Researcher: How does an antibody grip a surface where acidic side chains crowd against aromatic rings and methionines? Covering the greasy parts is favorable, but stripping water from the charges has a cost. That is the problem at this site on a DUF5675 family protein from Cyclobacteriaceae.

The target sequence is: MKLLMKREYGTHVTRGEISLYGKLLCKTLEPSVSSESIPCPEGLYRLECEYDENSGWHLYFEADDRRIKIRYNSVSAAKDCIVPVTCFKESMPLFTRLACRKLTDRLMDCMEEGEEVWLEIYSKSKPSTQIRWKLNPQNTLQAQEG

The starting antibody Fv is: VH: QVQLQESGPGLVKPSETLSLTCTVSGFSLKNLLIHWVRQAPGKGLEWLGVIHNSGSTKYNTPFTSRLTISVDTSKNQFSLKLSSVTAADTAVYYCARQRLNYLLHWGQGTLVTVSS VL: EIVLTQSPDFQSVTPKEKVTITCRASQSVDDNLHWYQQKPDQSPKLLIKHASTLLSGIPSRFSGSGSGTDFTLTINSLEAEDAATYYCQQGYTSSYTFGQGTKLEIK

Co-folded model of the target and the binder:
């Protein structure tokens, strides 16, 4: 199974959309590329699920030496985090806890059946500033999927 | 396809220790949260505690002095020990697997009778 | 500790009638309230998660509503197989609690 996350790099925040087989699952928030905590490189990542006492059940993946969590956060542009969002009203993210819970619950069904779940992060537009990513073959921006 | 199975003795003498095992199967389970819940005859469900497969636990407050929940990760086996039992501890004991914040998969339960 | 109080404790019901069961929490649990069905000599079975979301395979005659402290389980047209005891459970805290149960019997 492969989820697609389309990013749109903004001045103050990075917005995105996660879809599966052409169907939108949720929107996303990440830090801007000009912040101290830039988003992880575009590429293909293997999703896993974990539990911890503070954030409960959430999705994550490894991007080189960074662990990127897909979960609720009270800070919508949190470091090393992709925050799922149901919708926006006047730029306010709404129902973020619900979006996180729905995404995690859906993918846990697949993972418990033994299916590998992948996330491809890409964009159609270049950011306004140079991205300071450290590239490697597994996380490259190239279209190695196809 | 996750399956849970409780096992242990059906009869325990007063003042002794009740000991149960929950065996979890299905597929490789990296992050298991296993709860123990009991039900006295004709009564409701009573939450006892939870364990993560790392060994981290939380107990229902009335049971903190008598209850120990543990895990053997090599066997996917979770154990419950309840010391100094009385007739009030007679119940069907369930293990259940947490998903998010609800209990999705339940064992069939095992009846433990505390009697002389 | 979060106490869940169900009402009624017991109800004898005619088939095809609408059944309403309530669960009241001693403090807000947001929508972290779940409903289980337990038939005689069986394990509890999750029916509804997060107040209103039916699990796959649960008949559409079951529905749930509520948030905060007041929650309702509704069976819109009772079937004979729905005779069981129903429990609410909160997962707002890591220390779970259950309601005392509501037993439904068929007249």
């Amino acid at each position: 199974m492969k989820l697609l996350m389309k990013r749109e790099y903004g001045t103050h925040v990075t917005r995105g959309e996660i879809s599966l087989y052409g169907k939108l699952l949720c929107k996303t928030l990440e830090p801007s590329v000009s912040s101290e905590s830039i988003p992880c490189p575009e590429g293909l990542y293997r999703l896993e699920c974990e539990y911890d006492e503070n954030s409960g059940w959430h999705l994550y993946f490894e991007a080189d030496d960074r662990r990127i969590k897909i979960r609720y956060n009270s800070v919508s542009a949190a470091k090393d985090c992709i925050v799922p969002v149901t919708c926006f009203k006047e730029s306010m993210p709404l129902f973020t806890r619900l979006a996180c819970r729905k995404l995690t619950d859906r993918l846990m069904d697949c993972m418990e059946e033994g299916e590998e779940v992948w996330l491809e992060i890409y964009s159609k537009s270049k950011p306004s500033t140079q991205i300071r990513w450290k590239l490697n073959p597994q996380n490259t921006l190239q279209a190695q999927e196809g | 396809q996750v399956q849970l199975q409780e096992s242990g003795p059906g009869l325990v003498k007063p003042s002794e220790t009740l000991s149960l095992t929950c065996t979890v199967s299905g597929f490789s389970l990296k992050n298991l949260l296993i709860h123990w819940v009991r039900q006295a005859p004709g009564k409701g469900l009573e939450w006892l505690g939870v364990i993560h497969n790392s060994g981290s636990t939380k107990y229902n407050t009335p049971f903190t002095s008598r209850l120990t929940i543990s895990v053997d990760t090599s066997k996917n086996q979770f154990s419950l020990k309840l010391s100094s039992v009385t007739a009030a501890d007679t119940a069907v004991y369930y293990c259940a697997r947490q998903r998010l914040n609800y209990l999705l998969h339940w064992g069939q339960g095992t009846l433990v009778t505390v009697s002389s | 500790e979060i106490v869940l109080t169900q009402s009624p404790d017991f109800q004898s019901v005619t088939p095809k009638e609408k059944v309403t069961i309530t669960c009241r929490a001693s403090q807000s649990v947001d929508d972290n309230l779940h409903w289980y069905q337990q038939k005689p000599d069986q394990s509890p079975k999750l029916l509804i998660k997060h107040a209103s979301t039916l699990l796959s395979g649960i008949p559409s005659r079951f529905s749930g509503s509520g948030s905060g402290t007041d929650f309702t389980l509704t069976i819109n047209s009772l079937e004979a197989e729905d005779a069981a005891t129903y429990y609410c459970q909160q997962g707002y805290t890591s220390s779970y609690t259950f309601g005392q149960g509501t037993k439904l019997e068929i007249k």

Modeller: Every structure and outcome here is computed, from predicted complexes assessed at their interface, and none is measured. H: and L: mark the antibody's heavy and light chains, and unprefixed residues are the target's. Numbering runs sequentially along each chain.

Researcher: The first candidate is H:R97W + L:K49R. H:Arg97 in CDR-H3 forms a salt bridge with Glu112, and framework residue L:Lys49 forms one with Asp105. What happens?

Modeller: Computed binding goes down. L:Arg49 keeps the bridge to Asp105, while H:Trp97 merely rests against Glu112. The lost charge pair is the likelier cause, though neither replacement is isolated.

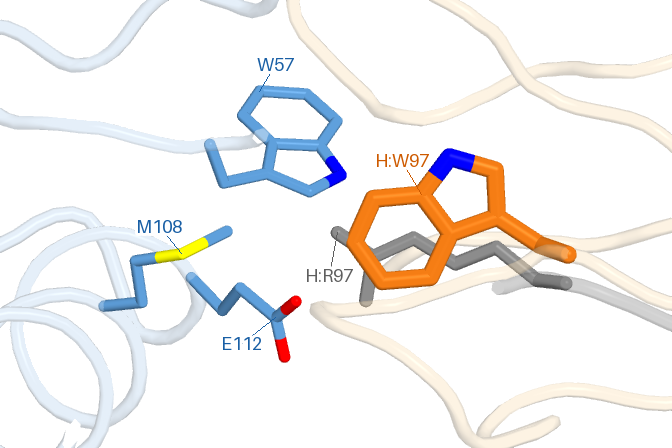
H:R97W is shown with Trp57, Met108 and Glu112, the old side chain in gray, the new in orange and target residues in blue. Dashes in these pictures mark polar contacts in a single prediction; the discussion ignores those that don't recur across predictions.

Researcher: What about H:F27H? That CDR-H1 phenylalanine lies against Glu112.

Modeller: It is predicted to be neutral, so the starting design remains the current lead. Histidine only grazes Glu112, Glu113 and Gly114, suggesting that the original contact contributes little.

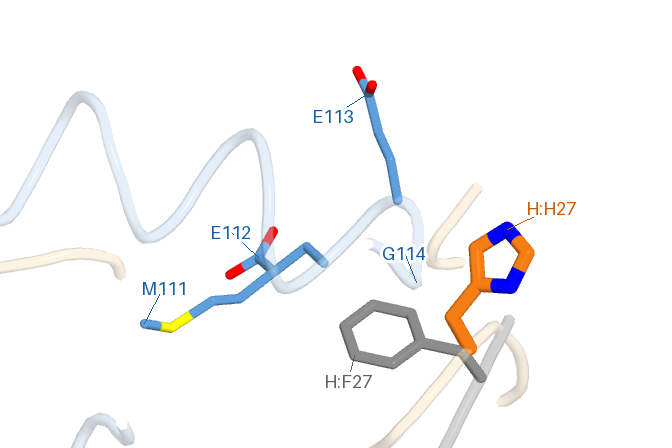
H:F27H is shown with Met111, Glu112, Glu113 and Gly114.

Researcher: H:Leu100 in CDR-H3 sits against Trp57 and Asp105. How does H:L100R fare?

Modeller: It underperforms in silico. Arginine keeps those contacts, reaches Thr104 and Met108, and pairs with Asp105, but neighboring H:Arg99 loses its own bridge to Asp105. The arginines may be competing for that acid.

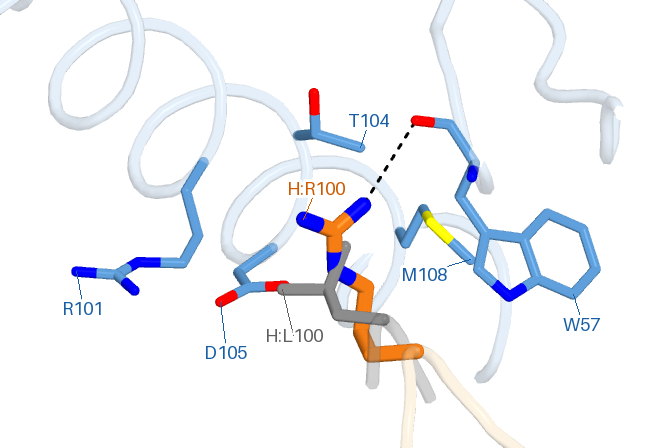
H:L100R appears with Trp57, Thr104, Asp105 and Met108.

Researcher: And H:L100N, replacing the same leucine beside Trp57 and Asp105?

Modeller: That is a predicted loss. Asparagine hydrogen-bonds to Asp105 but gives up Trp57, and both H:Arg99 and L:Lys49 lose their bridges to Asp105. Here too, a new polar contact seems to displace existing ones.

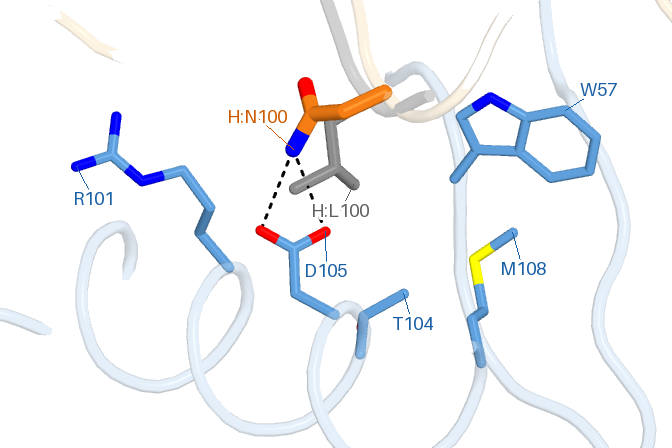
H:L100N appears with Trp57, Asp105 and Met108.

Researcher: Consider H:S28T + H:H52Q. H:Ser28 has no consistent target contact, and H:His52 in CDR-H2 just brushes Tyr51.

Modeller: The pair is predicted to bind more tightly and becomes the current lead. H:Gln52 settles against Tyr51, while H:Thr28 still has no steady partner. H:Asn31 gains a hydrogen bond to the Tyr51 backbone, and H:Lys30 gains one to Tyr60, though it also nears positively charged Arg67. A closer fit around Tyr51 is plausible, but neither replacement can take sole credit.

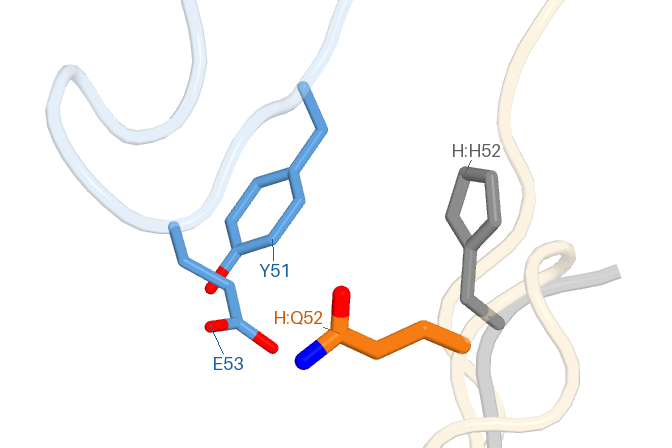
H:H52Q is shown with Tyr51 and Glu53.

Researcher: What does H:R97F + H:R99H do? H:Arg97 pairs with Glu112. H:Arg99 bridges Asp105, Asp109 and Glu112, hydrogen-bonds to the Asp105 backbone and leans on Met108.

Modeller: Computed binding goes down sharply. H:Phe97 hardly reaches Glu112, and H:His99 retains Met108 with just a hydrogen bond to Asp109. The salt bridges from both positions vanish, probably leaving this acidic helix without enough countercharge.

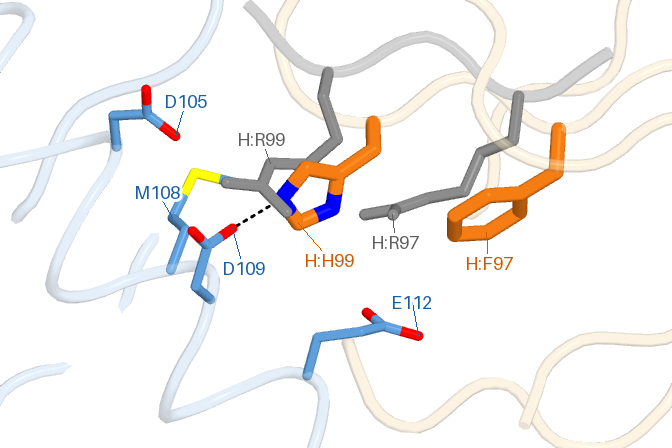
H:R97F + H:R99H is shown with Asp105, Met108, Asp109 and Glu112.

Researcher: In CDR-H1, take H:K30S + H:L33A. H:Lys30 pairs with Glu50 and bonds to Tyr60 near Arg67, while H:Leu33 covers Tyr51 and Trp57.

Modeller: This candidate is predicted to bind more weakly. Serine only skims Cys49, alanine scarcely meets Trp57, and H:Asn31 loses its hold on Tyr51. The shorter side chains apparently cannot span the gap to the target's strands, although their separate costs are unknown.

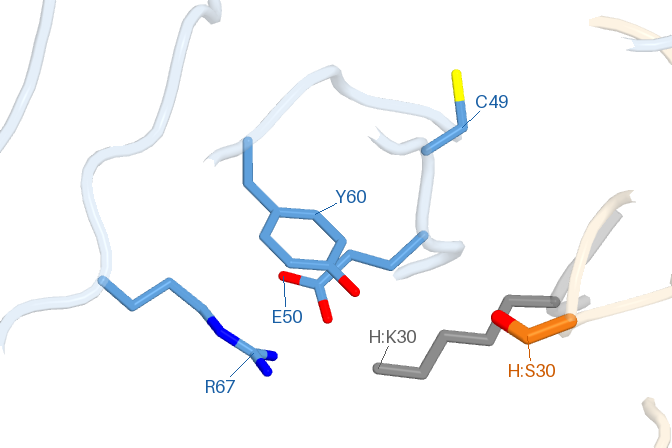
H:K30S appears with Cys49, Glu50, Tyr60 and Arg67.

Researcher: How about H:L33E + H:R99Q, changing the leucine on Tyr51 and Trp57 and the arginine among the helix's acids?

Modeller: It is predicted to be strongly deleterious. No reliable arrangement of the complex emerges, so new contacts cannot be described. Placing a negative charge by the aromatic rings while removing a positive one from the acids may spoil both regions.

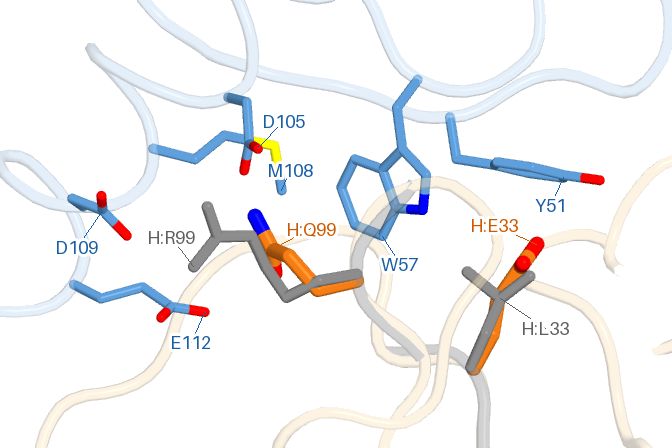
H:L33E + H:R99Q is laid onto the current lead's pose, with Tyr51, Trp57, Asp105, Asp109 and Glu112.

Researcher: What happens with H:L100V, where leucine contacts Trp57 and Asp105?

Modeller: Computed binding goes down. Valine touches Arg101 and Asp105 but misses Trp57, and H:Arg99 loses its backbone hydrogen bond. Together with arginine and asparagine, this suggests a need for a nonpolar side chain long enough to reach Trp57.

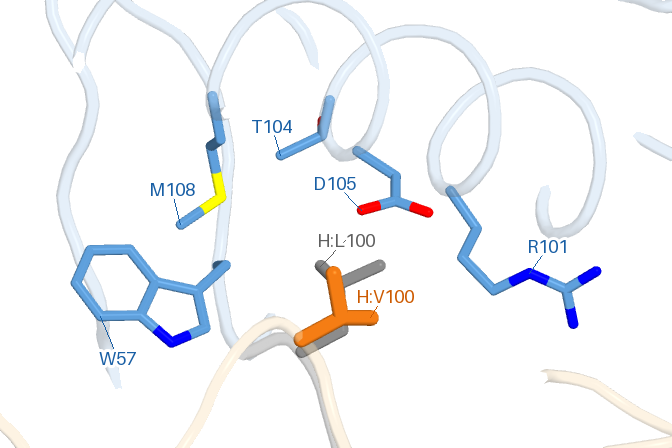
H:L100V is shown with Trp57, Arg101 and Asp105.

Researcher: L:Tyr96 in CDR-L3 makes no lasting contact with the target. What about L:Y96F?

Modeller: Predicted binding is essentially unchanged, and the replacement is not kept. Phenylalanine finds no partner either, so the hydroxyl seems unimportant to this interface.

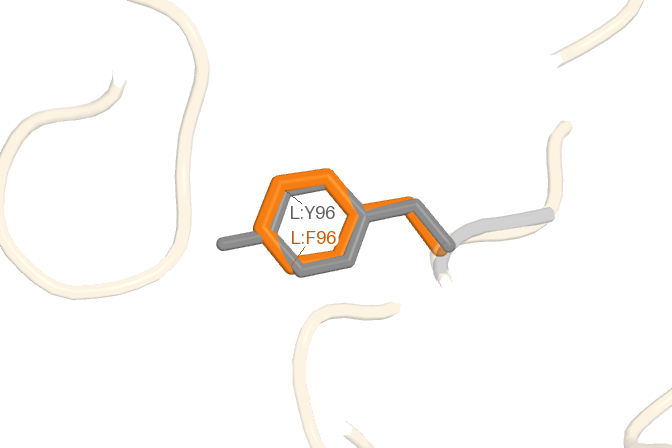
L:Y96F is shown with no target residue close enough to draw.

Researcher: And L:N32I? That CDR-L1 asparagine lightly touches Arg101.

Modeller: It outperforms in silico and becomes the current lead. Isoleucine touches Arg101 just as lightly, while on the other chain H:Ser56 gains a hydrogen bond to Glu53. The local contacts do not explain the gain.

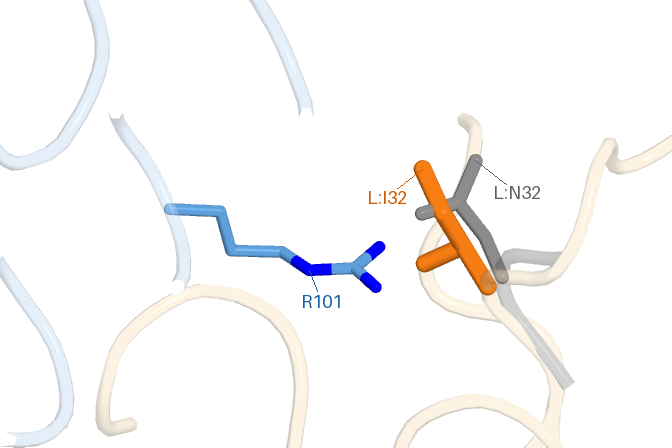
L:N32I appears with Arg101.

Researcher: Take H:L33H + H:R99N. The leucine lies on Tyr51 and Trp57, and the arginine engages Asp105, Met108, Asp109 and Glu112.

Modeller: The result is a large predicted loss. Histidine still contacts both aromatics, but asparagine keeps only Met108. L:Lys49 picks up Asp109, while the links from H:Lys30 to Glu50 and H:Ser56 to Glu53 disappear. Losing the arginine's charge probably matters, since each candidate lacking it falls steeply, but each also carries another replacement.

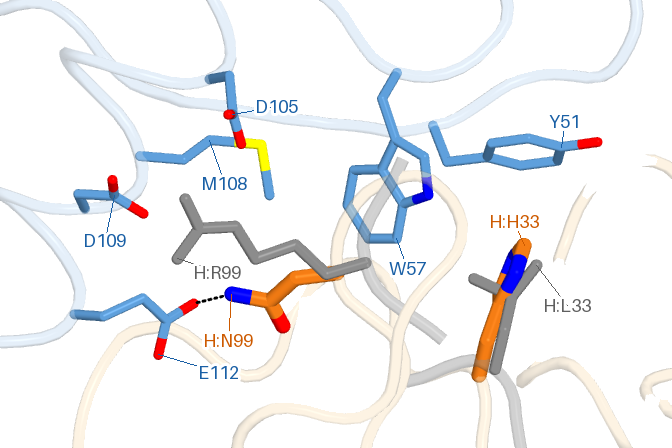
H:L33H + H:R99N is shown with Tyr51, Trp57, Asp105, Met108, Asp109 and Glu112.

Researcher: How does H:L100V + L:I32L compare? H:Leu100 now contacts Trp57, Asp105 and Met108, and L:Ile32 grazes Arg101.

Modeller: It is predicted to bind much more weakly. L:Leu32 sits more firmly against Arg101, but H:Val100 retains only Asp105, and the Glu50 bridge and Glu53 hydrogen bond are lost. Reduced hydrophobic contact fits the earlier valine result, though the light-chain replacement may add to the cost.

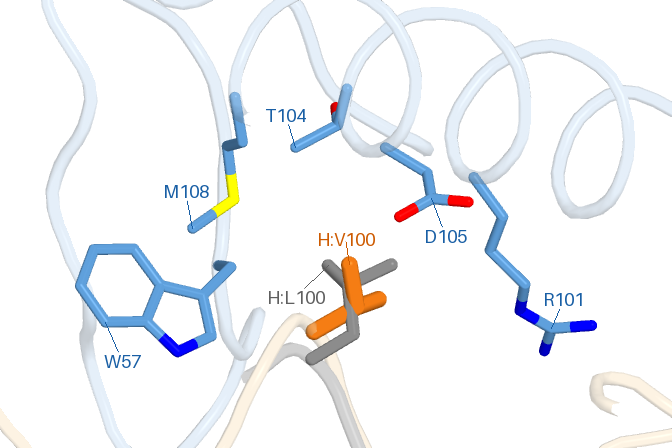
H:L100V appears with Trp57, Asp105 and Met108.

Researcher: H:Leu29 in CDR-H1 sits among Trp57, Met108, Met111 and Glu112. What does H:L29F do?

Modeller: Computed binding goes up, making this the current lead. Phenylalanine keeps those neighbors and adds Cys49. The larger ring probably fills this mostly nonpolar patch better, outweighing lost hydrogen bonds from H:Thr28 to the Met111 backbone and from H:Lys30 to Tyr60.

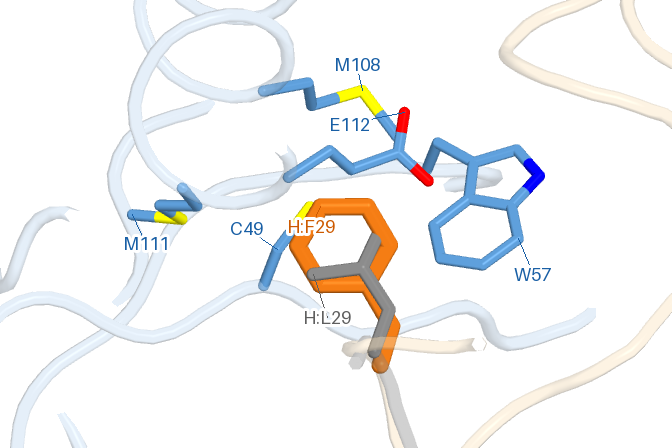
H:L29F is shown with Cys49, Trp57, Met108, Met111 and Glu112.

Researcher: What about H:Q98L + L:K49Y? H:Gln98 in CDR-H3 brushes Trp57, and L:Lys49 pairs with Asp105.

Modeller: It underperforms badly in silico. H:Leu98 makes only glancing contact with Tyr51 and Trp57, and L:Tyr49 offers Asp105 a hydrogen bond in place of the salt bridge. The missing charge is a plausible cause, but the two effects cannot be separated.

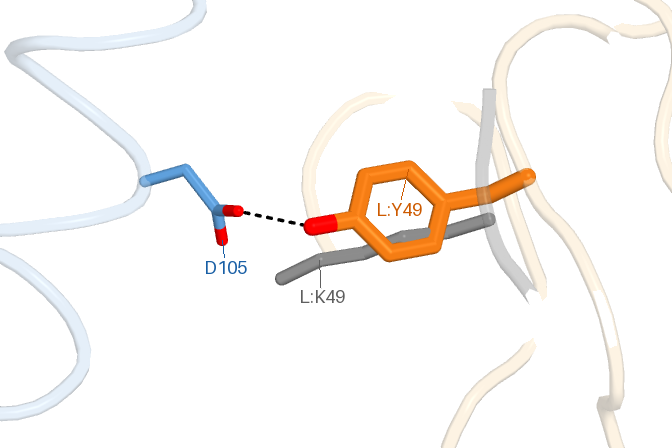
L:K49Y appears with Asp105.

Researcher: Which design comes out best overall?

Modeller: The one carrying H:S28T + H:L29F + H:H52Q + L:N32I, which is predicted to bind far more tightly than the start, with a confidently modelled interface.

Its sequence is: VH: QVQLQESGPGLVKPSETLSLTCTVSGFTFKNLLIHWVRQAPGKGLEWLGVIQNSGSTKYNTPFTSRLTISVDTSKNQFSLKLSSVTAADTAVYYCARQRLNYLLHWGQGTLVTVSS VL: EIVLTQSPDFQSVTPKEKVTITCRASQSVDDILHWYQQKPDQSPKLLIKHASTLLSGIPSRFSGSGSGTDFTLTINSLEAEDAATYYCQQGYTSSYTFGQGTKLEIK

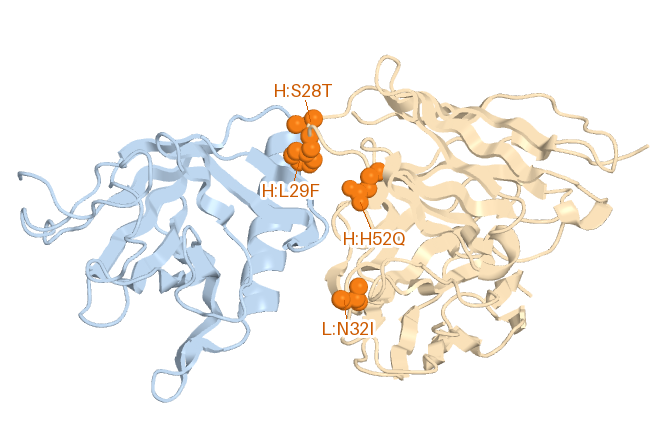
The final complex shows the target in pale blue, the binder in pale orange and side chains that differ from the start as orange spheres.

Researcher: So what does this target want from a binder?

Modeller: The predictions favor positive charge along the acidic helix: H:Arg97 at Glu112, H:Arg99 among Asp105, Asp109 and Glu112, and L:Lys49 at Asp105. Beside it they favor substantial nonpolar side chains around Trp57, with phenylalanine at H:29, leucine at H:100 and, on less direct evidence, leucine at H:33. At the edges, H:Lys30 pairs with Glu50, H:Asn31 and H:Gln52 meet Tyr51, and L:Asp31 and L:His50 hold Arg101. Isoleucine is favored at L:32 for unclear reasons.

They disfavor trading the helix's salt bridges for neutral contacts, shortening the side chains that reach Trp57, and putting a polar residue at H:100, where it appears to compete for an acid that already has partners.